# A nanobody against a Dermacoccus ImmA/IrrE family metallo-endopeptidase

The starting design was a 115-residue nanobody lying across a mostly helical face of the target, an ImmA/IrrE family metallo-endopeptidase from Dermacoccus. All structures and binding effects described here were computed, so however reasonable they look, they remain predictions.

Target sequence: MTVADLVLLAESMGVFVRWAPAASMDELAVYQHATRTIWLRDGRADMPTRCSLAHELGHAHYRHEPHGDYRAQERSADEWAARLLISEDEYRSAERLVGHEVGALARELDVTHRLVIAWRRCHKAA

Starting nanobody: QVQLVESGGGLVQAGGSLRLSCAASGFTYPIVKVAWYRQAPGKEREWVAAIIPGIGRTKYADSVKGRFTISRDNAKNTVYLQMNSLKPEDTAVYYCYVLSGGDYWGQGTQVTVSA

Predicted structure:
Amino acid sequence: MTVADLVLLAESMGVFVRWAPAASMDELAVYQHATRTIWLRDGRADMPTRCSLAHELGHAHYRHEPHGDYRAQERSADEWAARLLISEDEYRSAERLVGHEVGALARELDVTHRLVIAWRRCHKAA
Amino acid sequence: QVQLVESGGGLVQAGGSLRLSCAASGFTYPIVKVAWYRQAPGKEREWVAAIIPGIGRTKYADSVKGRFTISRDNAKNTVYLQMNSLKPEDTAVYYCYVLSGGDYWGQGTQVTVSA
């Protein structure tokens, strides 16, 4: 999925996506539940932007509020983003190509280390 | 309460067709992704096809490309898997997977393709 695909998905979820100048925010992305708006920091590379947007969409999907359990919310948003961005077929193909090391998988799948770890957590054998 | 109801499985001769349905109800969160998986006896679960309903993006496993089509009914909360040119190797239990506030799995529907 591209950044453009994720913006279209956000719109279908009733979520606004706005770009902020790099000087106006420190974070790569922020979800504001009160307005259902995701702010993206301008001037970043595609992969960090795509992964951050998918993570914030996870917060929007679950309707996370700022006073909730931060650790549980972050874990759920990462797992949601990982499920969205990494299909089981893509993951298995990457493993066959580059092995099991998280950094190698992250490079092959073009995602963050956090999302590879989150994907594995969601797909552990029962 | 959340319900995923698969239907449309059965026994069919090689070269035949079946249409599987996955009807979703009771979800609190929007349905973001729907996929079909299958599992043959003694084998690991295998991904078959996926759709992102909000944007209409579809993907297929190489083993089913050109034979299977995933689609949605815009008027209903239902996703279909049209399976054509069926082979004995397609024999499996087919599961519907839904991404919506978490992972949800249907009970499965048996597809048996005889030679």

Numbering runs sequentially along each chain and follows no antibody scheme. In CDR1, Tyr29 rested on the target's His61 and Tyr62, Val32 lay against Leu9, His61 and Trp80, and Lys33 hydrogen-bonded to the backbone of Arg83. In CDR2, Ile55 covered the target's Asp5, Leu8 and Leu9, while Arg57 and Lys59 formed salt bridges with Asp5 and Glu90. CDR3 placed Leu99 against the target's Trp80 and Arg83, Asp103 against Arg83, and the Gly101 backbone against His61. From the framework, Glu44 and Trp47 reached the target's Arg92 and Asp89.

Each variant was built on the best design so far, the working design, and compared with it.

## The surface around the target's His61

Changing glycine 101 to leucine in CDR3 was computed to be strongly unfavorable. The glycine backbone had hydrogen-bonded to the target's His61, and the variant could not be placed reliably. The loop may need glycine's flexibility or small size to come this close.

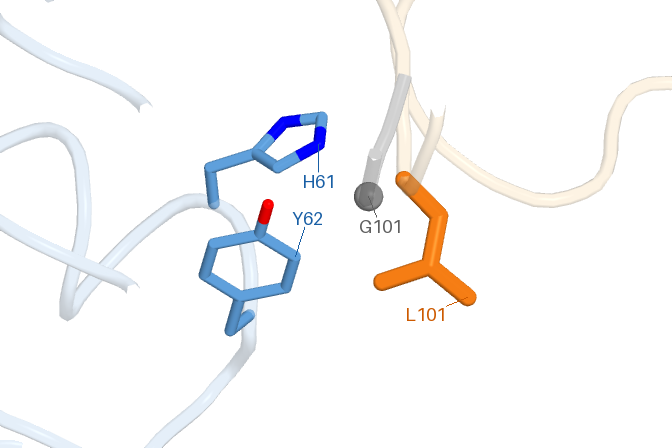
Glycine 101 to leucine near the target's His61 and Tyr62, with the old side chain gray, the new one orange and target residues blue. These views use one predicted model apiece and draw its polar contacts as dashes; the text follows the consensus of the predictions, so the two can differ.

Tyrosine 29 to histidine, together with valine 32 to isoleucine, made binding less likely, by the model. Both original CDR1 residues had touched the target's His61, and the variant's position was uncertain. A shorter ring or a bulkier neighbor could have spoiled the fit, but the edits could not be separated.

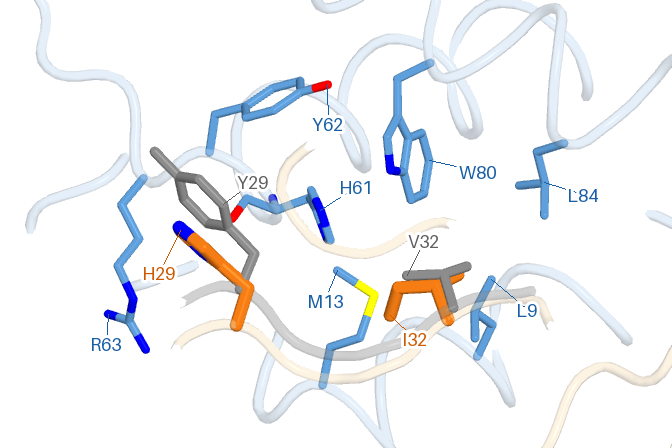
Tyrosine 29 to histidine and valine 32 to isoleucine, with target residues including Leu9, His61, Tyr62 and Trp80.

With proline 30 changed to glutamate, the nanobody was predicted to bind much more tightly. Proline had only grazed the target's His61. Glutamate hydrogen-bonded to it, lay against Met13 and formed a salt bridge with Arg63, although the binder's Val32 lost touch with Leu9. An acid probably suited this basic patch, and Glu30 entered the working design.

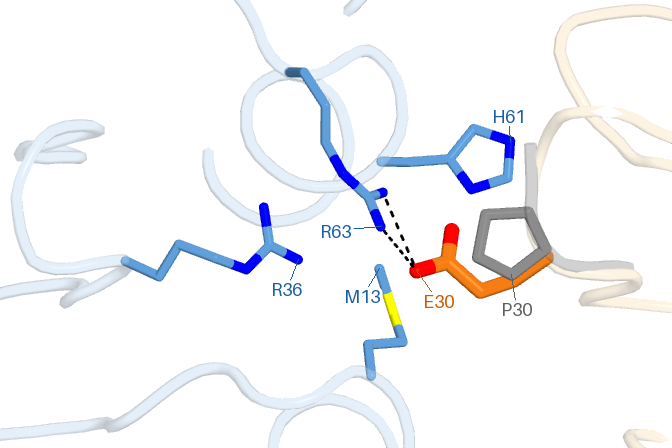
Proline 30 to glutamate among the target's Met13, Arg36, His61 and Arg63.

## The Trp80 patch and its neighbors

Leucine 99 to tryptophan, in CDR3, was expected to help. The indole kept leucine's contacts with the target's Trp80 and Arg83 and extended to Leu84, plausibly burying more nonpolar surface. The binder's Tyr97 gained a hydrogen bond to Arg83, while Lys33 lost its backbone bond, Trp47 left Asp89 and Ile55 left Asp5. Trp99 was carried forward.

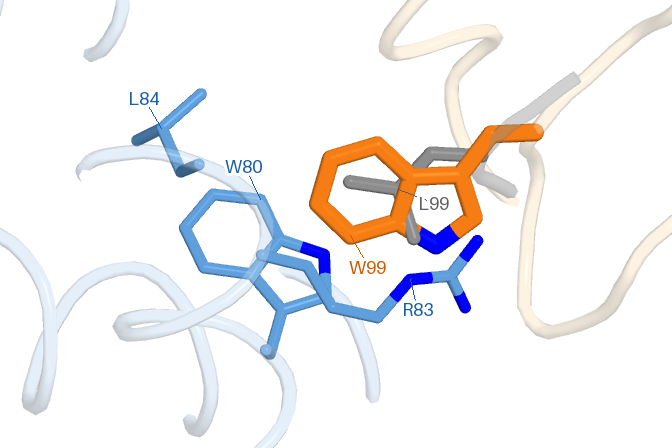
Leucine 99 to tryptophan beside the target's Trp80, Arg83 and Leu84.

A variant combining isoleucine 52 to phenylalanine with tyrosine 97 to methionine was predicted to bind more weakly. In CDR2, phenylalanine settled on the target's Met1, where isoleucine had only brushed Met1 and Leu9. In CDR3, methionine made no lasting contact in place of tyrosine's hydrogen bond to Arg83. That loss may have mattered, though either edit could have been responsible, and neither was kept.

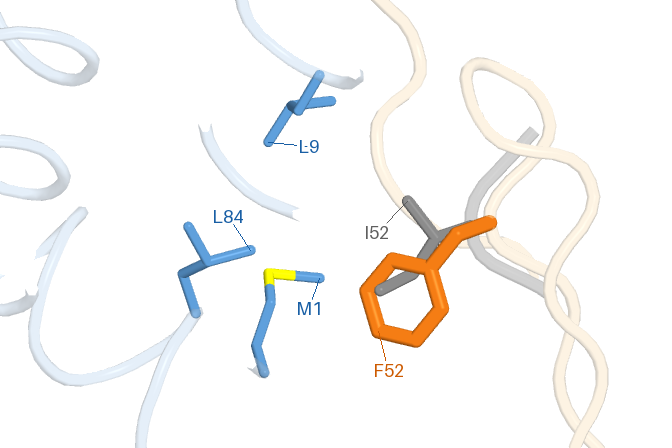
Isoleucine 52 to phenylalanine with the target's Met1, Leu9 and Leu84.

## Along the CDR loops

Pairing tyrosine 29 to lysine with arginine 57 to threonine was computed to be favorable. Lysine lay on the target's His61 and Tyr62 as tyrosine had, presumably using its long aliphatic stem. Threonine gave up the salt bridge to Asp5 and found no stable partner, while the binder's Lys33 regained its bond to the Arg83 backbone. These contacts did not clearly explain the gain or assign it to either edit. Both joined the working design.

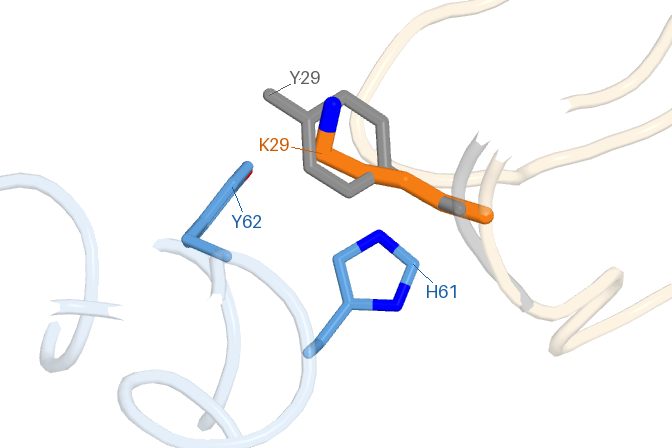
Tyrosine 29 to lysine against the target's His61 and Tyr62.

Returning tryptophan 99 to leucine made the nanobody far less likely to bind, by the model. Tryptophan had spanned the target's Trp80, Arg83 and Leu84, and no dependable pose emerged without it. Leucine had sat there in earlier designs, so the interface had perhaps come to rely on the larger ring.

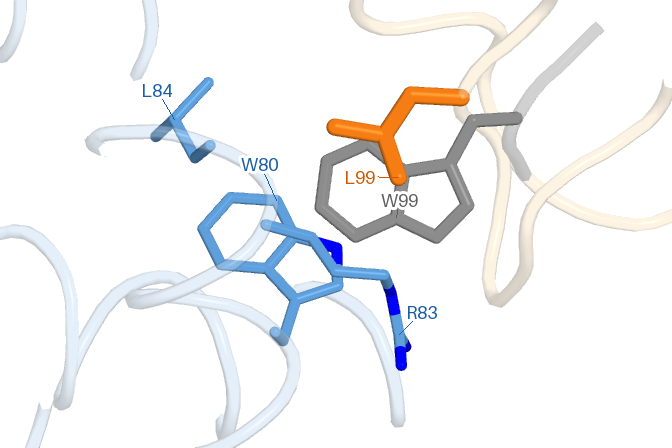
Tryptophan 99 to leucine near the target's Trp80, Arg83 and Leu84.

Isoleucine 52 to tyrosine was expected to hurt considerably. Isoleucine by now rested on the target's Met1, and tyrosine reached both Met1 and Leu84. However, the binder's Ile55 exchanged Leu8 for Met1, and Lys33 lost its bond to the Arg83 backbone. The ring seemed to win contacts by displacing its neighbors, so Ile52 stayed.

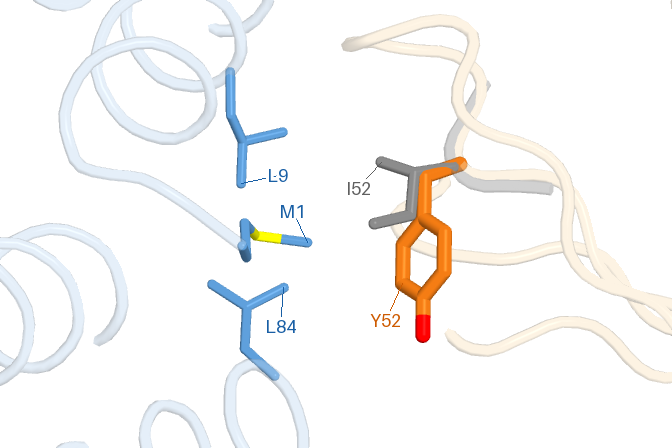
Isoleucine 52 to tyrosine with the target's Met1, Leu9 and Leu84.

Nearby in CDR2, isoleucine 55 to phenylalanine was computed to be highly unfavorable. Isoleucine had fitted against Asp5, Leu8 and Leu9 on the target's first helix, whereas the variant had no trustworthy placement. A flat ring may have matched that surface less well than a compact, branched side chain.

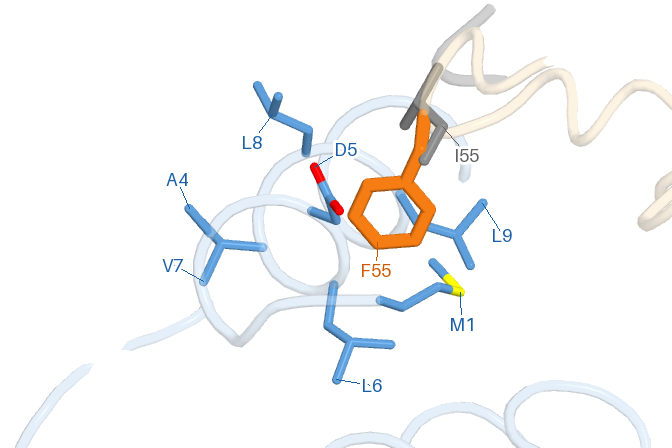
Isoleucine 55 to phenylalanine, overlaid on the earlier design's pose, with target residues including Asp5, Leu8 and Leu9.

## Charged and polar contacts

For lysine 33 to glutamate, the prediction was much weaker binding. Lysine had hydrogen-bonded to the backbone of the target's Arg83, and the variant's pose was unresolved. The partner was presumably a carbonyl oxygen, to which a carboxylate cannot donate a hydrogen bond. A nearby arginine was therefore not reason enough to use an acid.

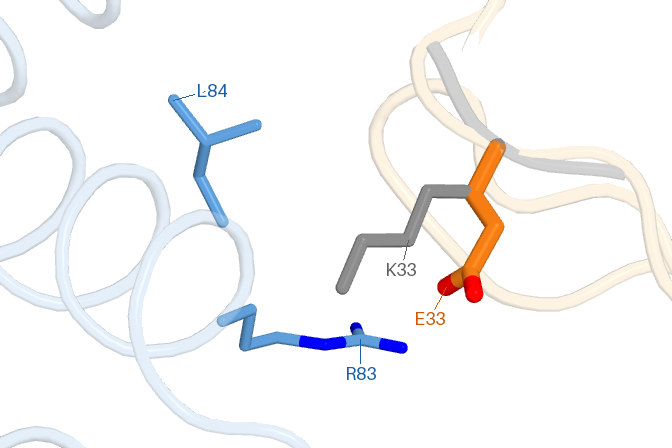
Lysine 33 to glutamate, overlaid on the earlier design's pose, beside the target's Arg83 and Leu84.

Glutamate 30 to valine, combined with tyrosine 97 to arginine, was expected to hurt badly. Valine still touched the target's Met13 but lacked glutamate's hydrogen bond to His61 and its salt bridges, which by then involved Arg36 as well as Arg63. Arg97 paired with the target's Glu88 but put positive charge next to Arg83, where tyrosine had hydrogen-bonded. The binder's Lys29 also slipped off Tyr62. Either edit could have contributed.

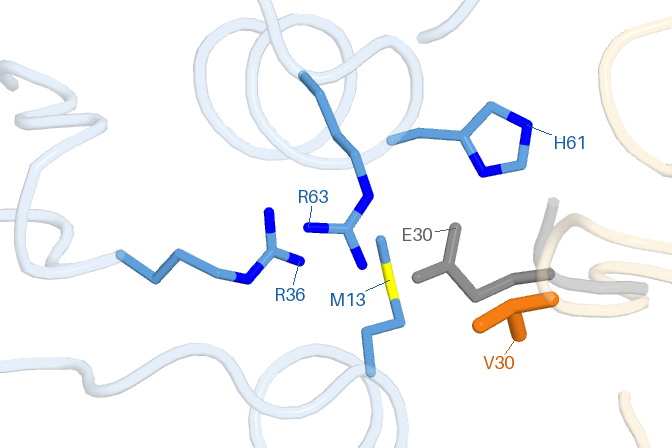
Glutamate 30 to valine among the target's Met13, Arg36, His61 and Arg63.

The model judged binding far less likely after glycine 101 to glutamine and aspartate 103 to arginine. The glycine backbone had been bonded to the target's His61 and Tyr62, and the aspartate had paired with Arg83. No reliable complex was obtained. Crowding at 101 and charge repulsion at 103 were both plausible causes.

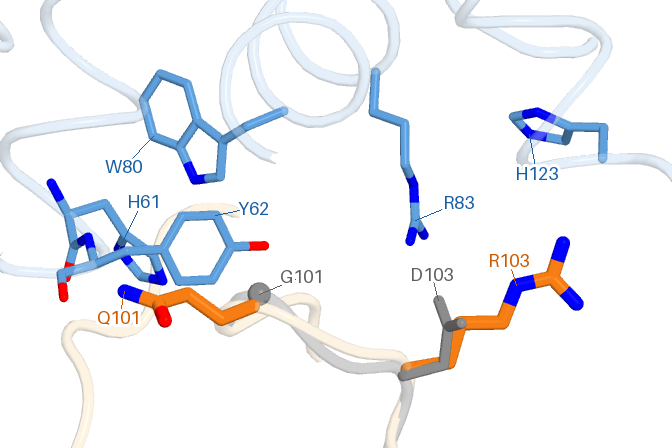
Glycine 101 to glutamine and aspartate 103 to arginine, overlaid on the earlier design's pose, with target residues including His61, Tyr62 and Arg83.

## Packing on the target's helices

Isoleucine 55 to methionine was predicted to weaken binding greatly. The fit against the target's Asp5, Leu8 and Leu9 gave way to an uncertain pose. As with phenylalanine, hydrophobicity alone was not enough, suggesting that isoleucine's branched shape mattered.

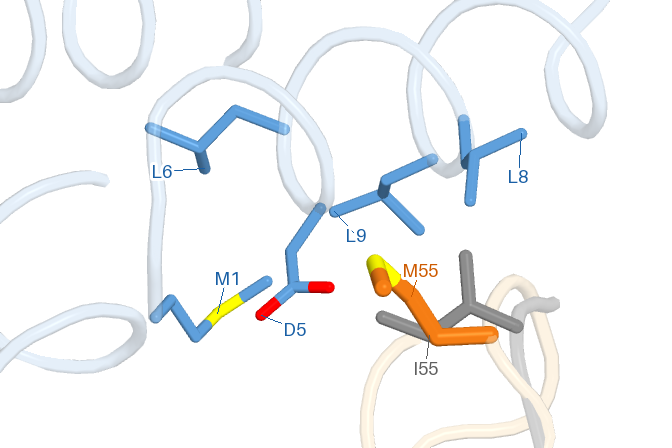
Isoleucine 55 to methionine, overlaid on the earlier design's pose, with target residues including Asp5, Leu8 and Leu9.

In CDR1, lysine 29 to asparagine was computed to be unfavorable. Asparagine touched the target's His61 but no longer Tyr62, and the binder's Gly101 lost its backbone bond to His61. Tyrosine and lysine had each spanned both target residues, so reach probably counted here.

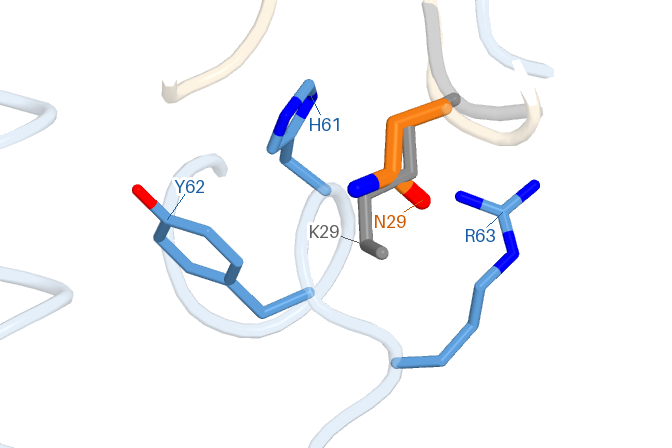
Lysine 29 to asparagine near the target's His61, Tyr62 and Arg63.

Valine 32 to serine left the nanobody much less likely to bind, by the model. Valine had leaned on the target's Trp80, and the variant could not be positioned with confidence. A small hydroxyl group was probably a poor substitute for nonpolar packing against the indole.

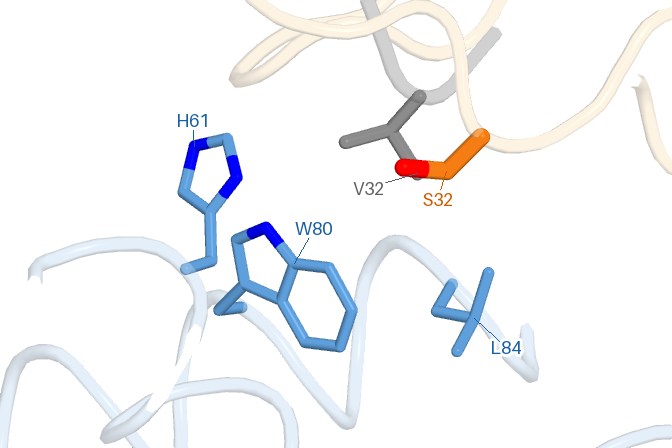
Valine 32 to serine with the target's His61, Trp80 and Leu84.

Tryptophan 99 to arginine was expected to do substantial harm. The ring had covered the target's Trp80, Arg83 and Leu84, and the variant had no well-defined pose. Like leucine, arginine lacked that broad aromatic face, and it may also have been repelled by Arg83.

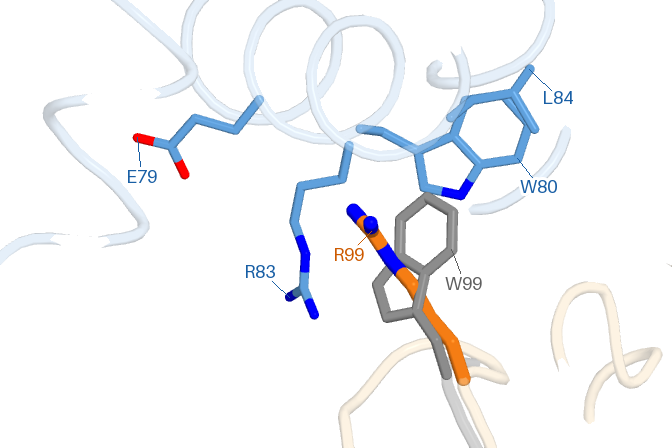
Tryptophan 99 to arginine, overlaid on the earlier design's pose, near the target's Glu79, Trp80, Arg83 and Leu84.

## What the target favors

The best design carried tyrosine 29 to lysine, proline 30 to glutamate, arginine 57 to threonine and leucine 99 to tryptophan. Its interface was modelled with confidence, and it was predicted to bind far more tightly than the starting nanobody.

Final nanobody: QVQLVESGGGLVQAGGSLRLSCAASGFTKEIVKVAWYRQAPGKEREWVAAIIPGIGTTKYADSVKGRFTISRDNAKNTVYLQMNSLKPEDTAVYYCYVWSGGDYWGQGTQVTVSA

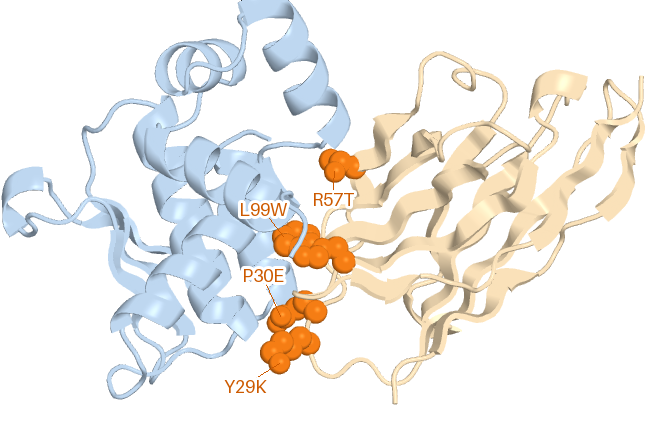
The final complex, with the target pale blue, the binder pale orange and side chains that differ from the start as orange spheres.

The predictions favored an acid at binder position 30, facing the target's Arg36, His61 and Arg63, and a large aromatic at 99, covering Trp80, Arg83 and Leu84. Around these, they favored a long side chain at 29 to span His61 and Tyr62, valine at 32 against Trp80, and compact isoleucines at 52 and 55 against the target's N-terminus and first helix. Glycine at 101 appeared to let the backbone approach His61 and Tyr62.

The target's Arg83 was a polar hub, with the binder's Lys33 at its backbone and Tyr97 and Asp103 also engaging it. Lys59 kept its salt bridge to Glu90, though it was never varied, while the Arg57 bridge to Asp5 proved dispensable in the model.

The predictions argued against rings at binder position 52, phenylalanine or methionine at 55, short polar residues at 29 or 32, an acid at 33 and added bulk at 101. They also disfavored every variant that introduced arginine near the target's Arg83, although at 97 and 103 that edit was never tested alone.